Variants of a minibinder against hydrogenase maturation factor HypA

The binder covers a largely hydrophobic face of one helix in the target, along with the loops at either end, and acidic side chains line the edge of this patch. The target is hydrogenase maturation factor HypA from Actinomycetes, possibly a single domain of it. All structures and binding effects described here are computed, and none has been measured.

Target sequence: MAITQSVVDAVCEHAAGRTVYRVVLEVGALCAVVPDAMDFCFELATEGTVAQGALLDIHTVAARARCRCCDSEFEVAGFILLCPCGSADVEITAGRELRIRSMEVSEQCAPPADAKAMDPR

The 84-residue starting binder meets this surface mainly with its first two strands and first helix: SLHLEMRIVIKKDMSFEMFLIAEGEYLAIVRIGKSIITGHIKENKIHVVLDNVPKSLEDKVRKFVRFLKSYHGGPNPEVTFEVN

Here is the predicted structure of the unmutated complex.
Amino acid sequence: MAITQSVVDAVCEHAAGRTVYRVVLEVGALCAVVPDAMDFCFELATEGTVAQGALLDIHTVAARARCRCCDSEFEVAGFILLCPCGSADVEITAGRELRIRSMEVSEQCAPPADAKAMDPR
Amino acid sequence: SLHLEMRIVIKKDMSFEMFLIAEGEYLAIVRIGKSIITGHIKENKIHVVLDNVPKSLEDKVRKFVRFLKSYHGGPNPEVTFEVN
């Protein structure tokens, strides 16, 4: 699933023209994301935007579920959705997150990319 | 056998895929329009194949190689290139 463009669109919208220095992204353990690959893809996706060059910090959220059979809450191991009681009738309560936790931006809007090229003598 | 680890559509006409070939052996593929950049990680070697990659994409190739080295995780892997 392609999720990088949606994150970049949200970052740019929230930045409102300011330069973005750092994005803290919260990613659920069930999203199956390779952090180094996400960093690389984010770098490519942000080229030409106010977020170009921004540091991407990925914070993983542990997967948790609640058993509908015994009503206990437990941490999901790997991708196996099975309660310690033996039931597979579970509700995921955490681990599917993909959200911007915080951003560090400039106080002033970034200059347009082509502003420096006007009338070089 | 190949196992798809990750697939990301970065933006229009730009995508990333990563496959597990065997324990410690990986294949990463970046597609940018008609250009294909492939990285093969095995043991202490990284082999990069550039298919129809213009000079304008040199910076992206450099960033991809940086990713391959980071993912390899070991010290000073041997990097080789094939240009098509």

Each design is made from, and compared with, the best one so far, called the template. The starting binder is the first template.

Binder Phe64, in the helix, rests against target Phe40. Is F64I worth synthesizing for tighter binding? No, it is predicted to bind far worse. No reliable bound arrangement emerges, perhaps because branched isoleucine cannot replace the contact between two aromatic rings.

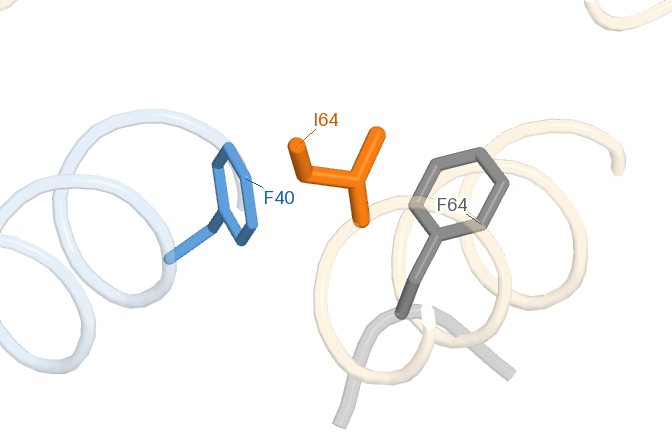
F64I beside target Phe40, with the old side chain in gray, the new one in orange and the target's residues in blue. Dashes in these pictures mark polar contacts in a single prediction; only those that persist from model to model count as bonds in the text.

Binder Phe16, on the second strand, touches target Ala37, Phe40 and Cys41, while Arg66 in the binder's helix forms a salt bridge with target Glu43. Does F16W+R66E hold the target more tightly? Seemingly not; its modelled grip loosens greatly. The binder has no dependable placement. Crowding by tryptophan and repulsion from glutamate are both plausible, and this design cannot separate them.

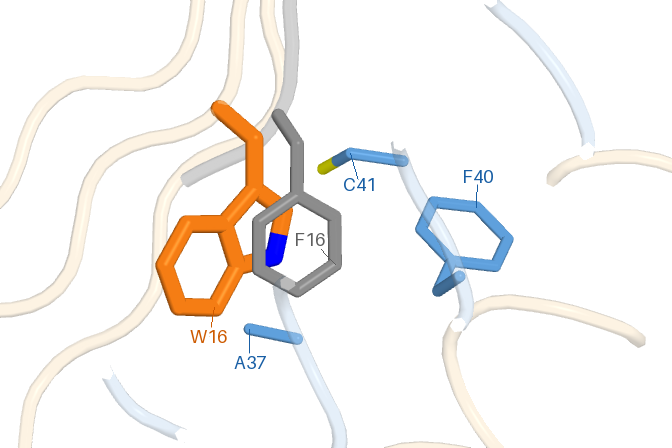
F16W with target Ala37, Phe40 and Cys41.

How does F64Y rate, adding a hydroxyl to the binder ring that meets target Phe40? Very harmful, according to the prediction. The complex is too uncertain to read contacts from, but the hydroxyl may be buried without a hydrogen-bond partner.

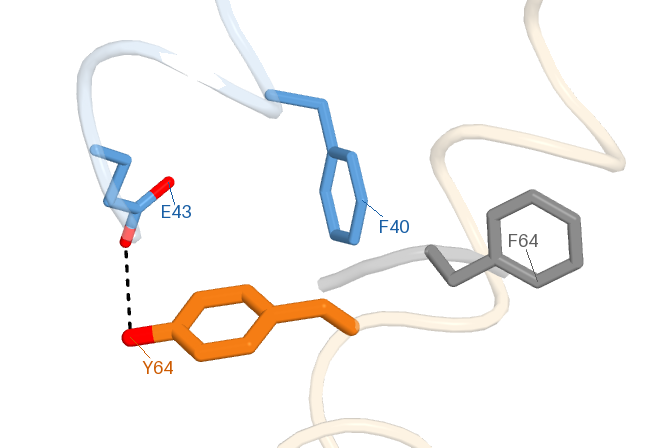
F64Y with target Phe40 and Glu43.

Binder Lys11, on the first strand, hydrogen-bonds to the backbone of target Leu44 and touches Ala45. Binder Phe67, in the helix, lies against target Asp36, Ala37 and Phe40. Is K11V+F67Y a good or bad idea? A bad one; predicted binding drops sharply. No clear binding mode remains. Valine lacks lysine's hydrogen-bonding tip and tyrosine adds polarity at a packed site, so either could be responsible.

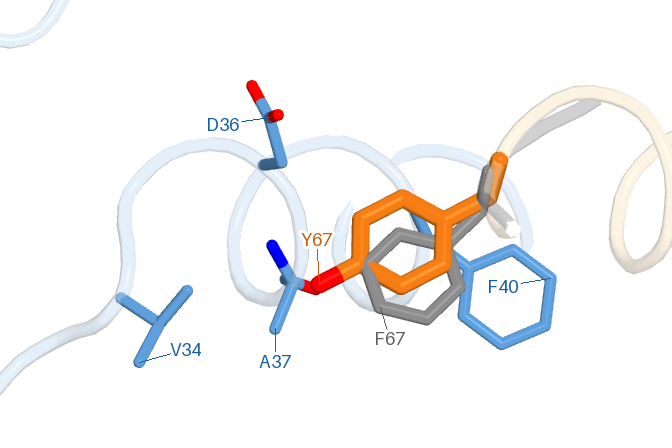
F67Y, laid onto the template's pose, with target Val34, Asp36, Ala37 and Phe40.

Binder Phe16 and Phe67 both contact target Ala37 and Phe40. Is F16D+F67A expected to bind less well than the template? Yes, much weaker binding is predicted. The binder cannot be placed with confidence, probably because two rings are lost and a charge faces a hydrophobic surface.

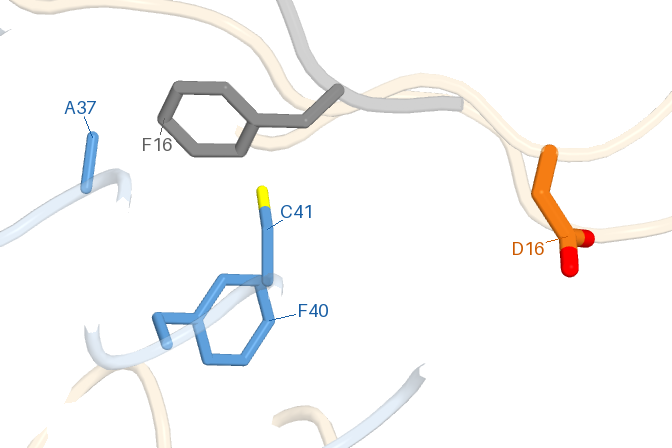
F16D, laid onto the template's pose, with target Ala37, Phe40 and Cys41.

R66E alone reverses the binder charge that pairs with target Glu43. Is it worth making for tighter binding? No, it is expected to bind worse. Glu66 keeps no lasting contact with the target, which suggests that the salt bridge matters. The loss is smaller than with F16W+R66E, so the tryptophan probably does harm of its own.

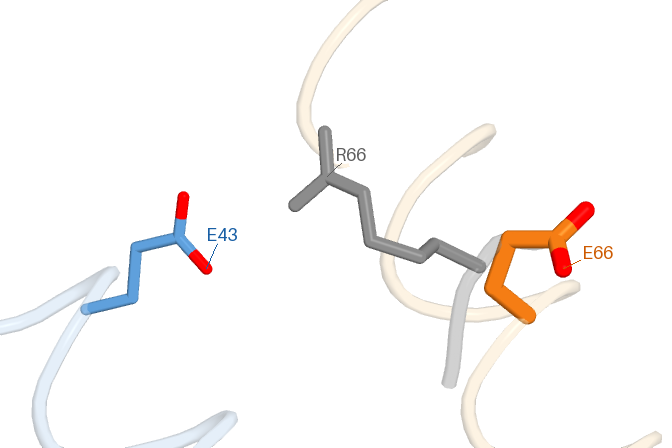
R66E with target Glu43.

Binder Tyr71, in the helix, leans on target Val34, and binder Arg66 pairs with target Glu43. Does R66N+Y71N hold on more tightly? Seemingly not; its computed grip loosens. Asn66 has no consistent partner, Asn71 only grazes target Val34 and Asp36, and binder Ser70 loses its hydrogen bond to that aspartate. Lost charge pairing and lost packing may both contribute.

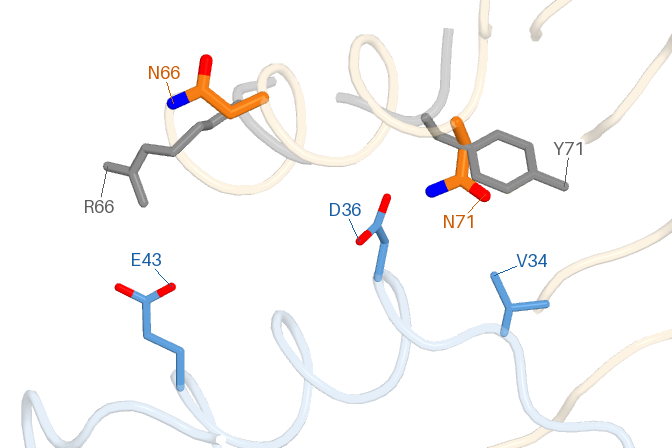
R66N+Y71N with target Val34, Asp36 and Glu43.

How does F16V rate, shrinking the binder side chain that covers target Ala37, Phe40 and Cys41? Most likely harmful, with a large predicted loss. No trustworthy complex forms, and valine may be too short to fill the space left by the ring.

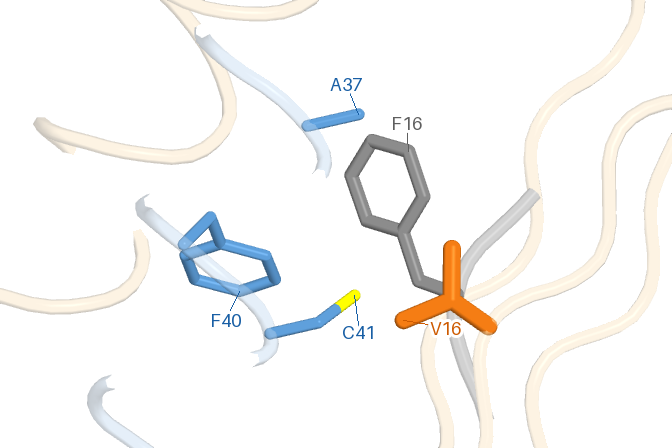
F16V with target Ala37, Phe40 and Cys41.

The binder's own Glu43 sits in a loop with no regular target contact, while its Ser70, in the helix, hydrogen-bonds to target Asp36. Is E43G+S70K a good or bad idea? A good one; predicted affinity rises, and this design becomes the template. Lys70 lies along target Asp36 and forms a salt bridge with it, and binder Met6 gains contact with target Met38. Gly43 still has no steady partner. A positive charge at the acidic edge is a plausible explanation, although neither mutation is tested alone.

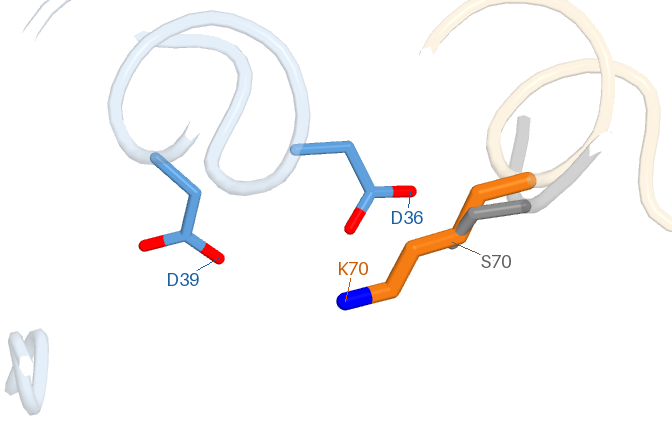
S70K with target Asp36 and Asp39.

Binder Glu5, on the first strand, just brushes target Ala32. Is weaker binding expected from E5L? No, better binding is predicted, and the mutation joins the template. Leu5 makes only faint contact with target Ala32, Val33 and Val34, so the contacts explain little. Removing a charge beside this nonpolar loop may help.

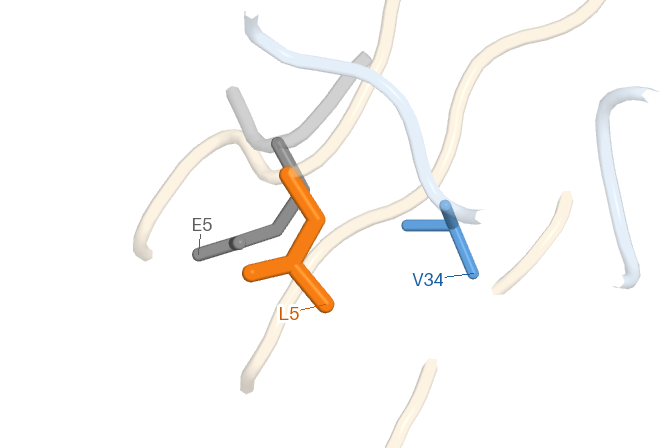
E5L with target Val34.

Is L5Y worth synthesizing, with a ring replacing the binder leucine that skims target Ala32 to Val34? No, it is predicted to bind worse, so Leu5 stays. Tyr5 settles against target Val34 and binder Lys63 reaches target Leu44, but binder Ile8 loses contact with target Ile3. The larger ring may shift the binder at a net cost.

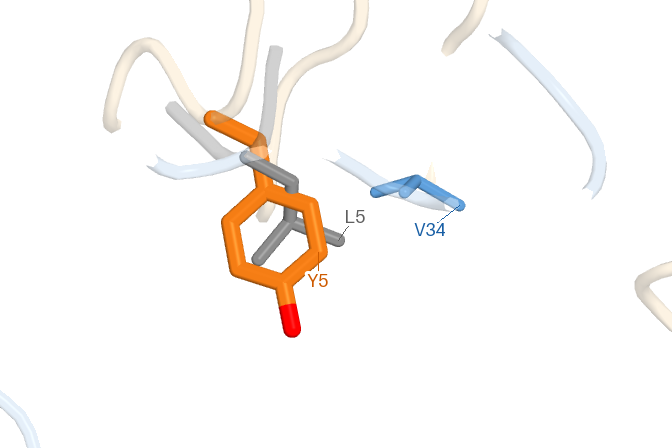
L5Y with target Val34.

Does F16I, replacing the binder ring over target Ala37, Phe40 and Cys41, give a tighter hold? Seemingly not; the modelled grip loosens. Ile16 retains only Phe40, while binder Met6 and Ile8 lose target Met38 and Ile3, respectively. Like valine, isoleucine branches close to the backbone, a shape that may fit this site poorly.

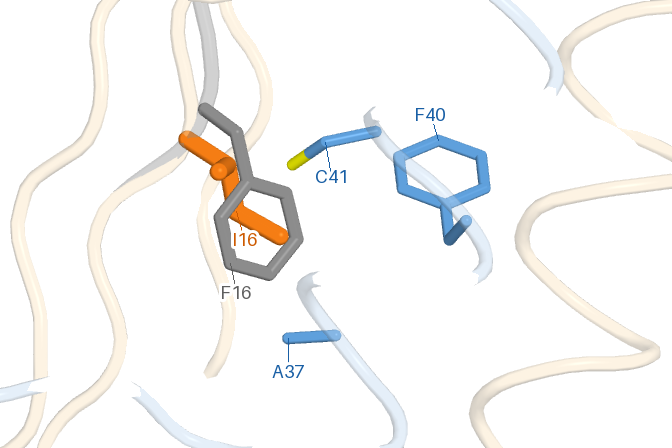
F16I with target Ala37, Phe40 and Cys41.

How does F64W rate, enlarging the binder ring next to target Phe40? Neutral, by prediction, and the template keeps Phe64. Trp64 preserves the contact with Phe40. The site may accept aromatic rings that lack tyrosine's hydroxyl, although F64I and F64Y are judged on an earlier template.

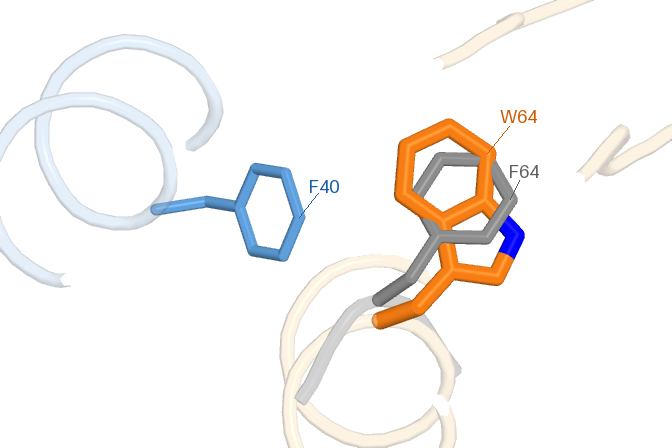
F64W with target Phe40.

Binder Ile8, on the first strand, touches target Ile3 and Cys41. Is I8E a good or bad idea? A good one; computed affinity rises, and the mutation is carried forward. Glu8 gives up Cys41 but lies against target Ala2 and Ile3, and it hydrogen-bonds to the backbone of Ile3 and Thr4 and to the Thr4 side chain. These residues begin a target helix, where backbone NH groups typically lack partners, so the carboxylate probably caps that helix.

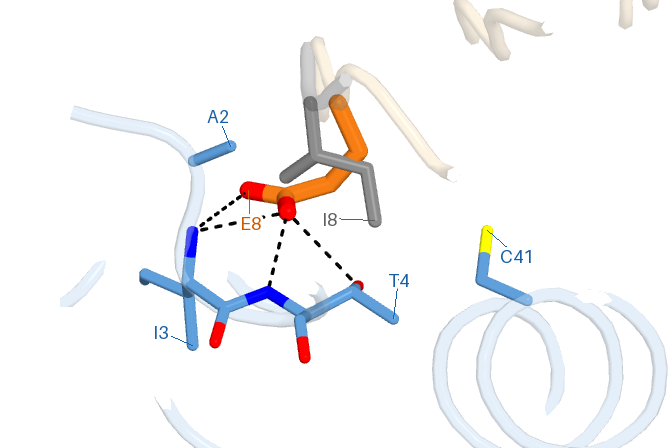
I8E with target Ala2, Ile3, Thr4 and Cys41.

Next along the strand, binder Val9 contacts target Gln5. Is V9Q expected to bind less well? No, comparable binding is predicted, and the template keeps valine. Gln9 only brushes target Ala2 and Gln5, suggesting that close packing here matters little.

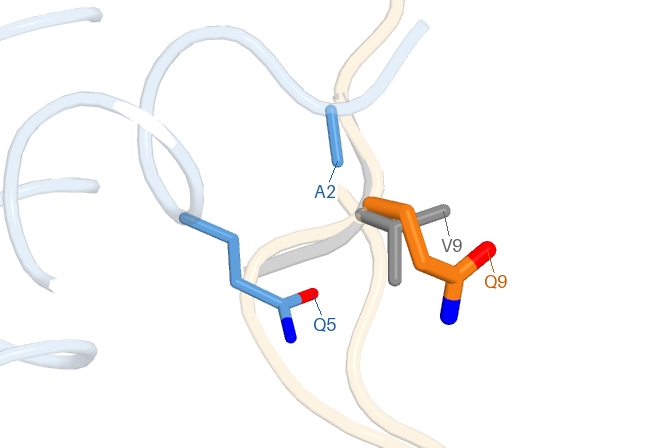
V9Q with target Ala2 and Gln5.

F16L puts leucine where the binder's ring meets target Ala37, Phe40 and Cys41. Is it worth synthesizing for tighter binding? Probably not; predicted binding looks unchanged, and Phe16 stays. Leu16 keeps Ala37 and Cys41 but loses Phe40. Binder Glu8 gains contact with target Met38, and binder Val9 forms a backbone-to-backbone hydrogen bond with target Met1. Leucine branches farther out than valine or isoleucine and may mimic phenylalanine better.

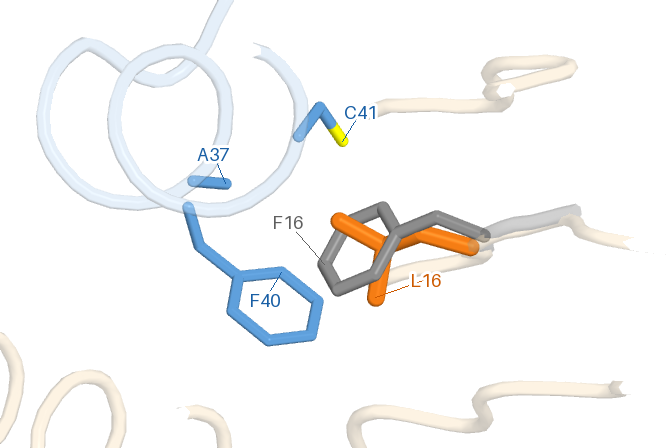
F16L with target Ala37, Phe40 and Cys41.

The best design overall carries E5L+I8E+E43G+S70K, has a confidently modelled interface and is predicted to bind far better than the start: SLHLLMREVIKKDMSFEMFLIAEGEYLAIVRIGKSIITGHIKGNKIHVVLDNVPKSLEDKVRKFVRFLKKYHGGPNPEVTFEVN

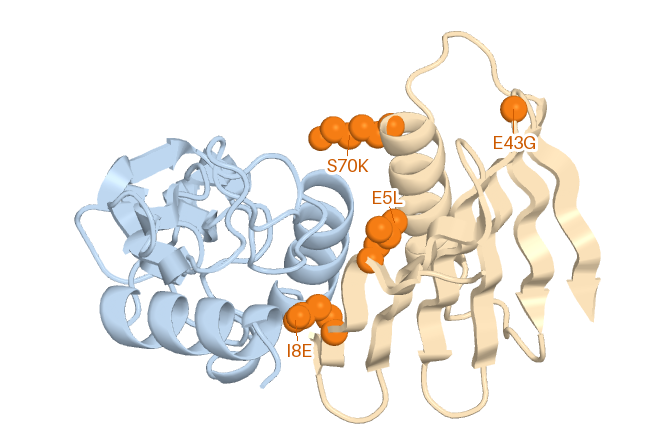
The final complex, with the target in pale blue, the binder in pale orange and side chains that differ from the start as orange spheres.

Against this target, the predictions favor a hydrophobic center in which binder Phe16, Phe64 and Phe67 gather around target Phe40. Position 16 suits phenylalanine or leucine, and position 64 phenylalanine or tryptophan. The case for Phe67, Lys11 and Tyr71 is less direct, since they change only in paired mutations. Around the center, the predictions favor positive binder residues facing the acidic edge: Arg66 pairs with target Glu43, and Lys70 with target Asp36 and Asp39 in the final complex. They also favor glutamate at binder position 8, by the start of the target's first helix, and leucine at position 5, by its nonpolar loop. They argue against valine, isoleucine and probably tryptophan or aspartate at binder position 16, isoleucine or tyrosine at 64, a negative charge at 66, and glutamate or tyrosine at 5.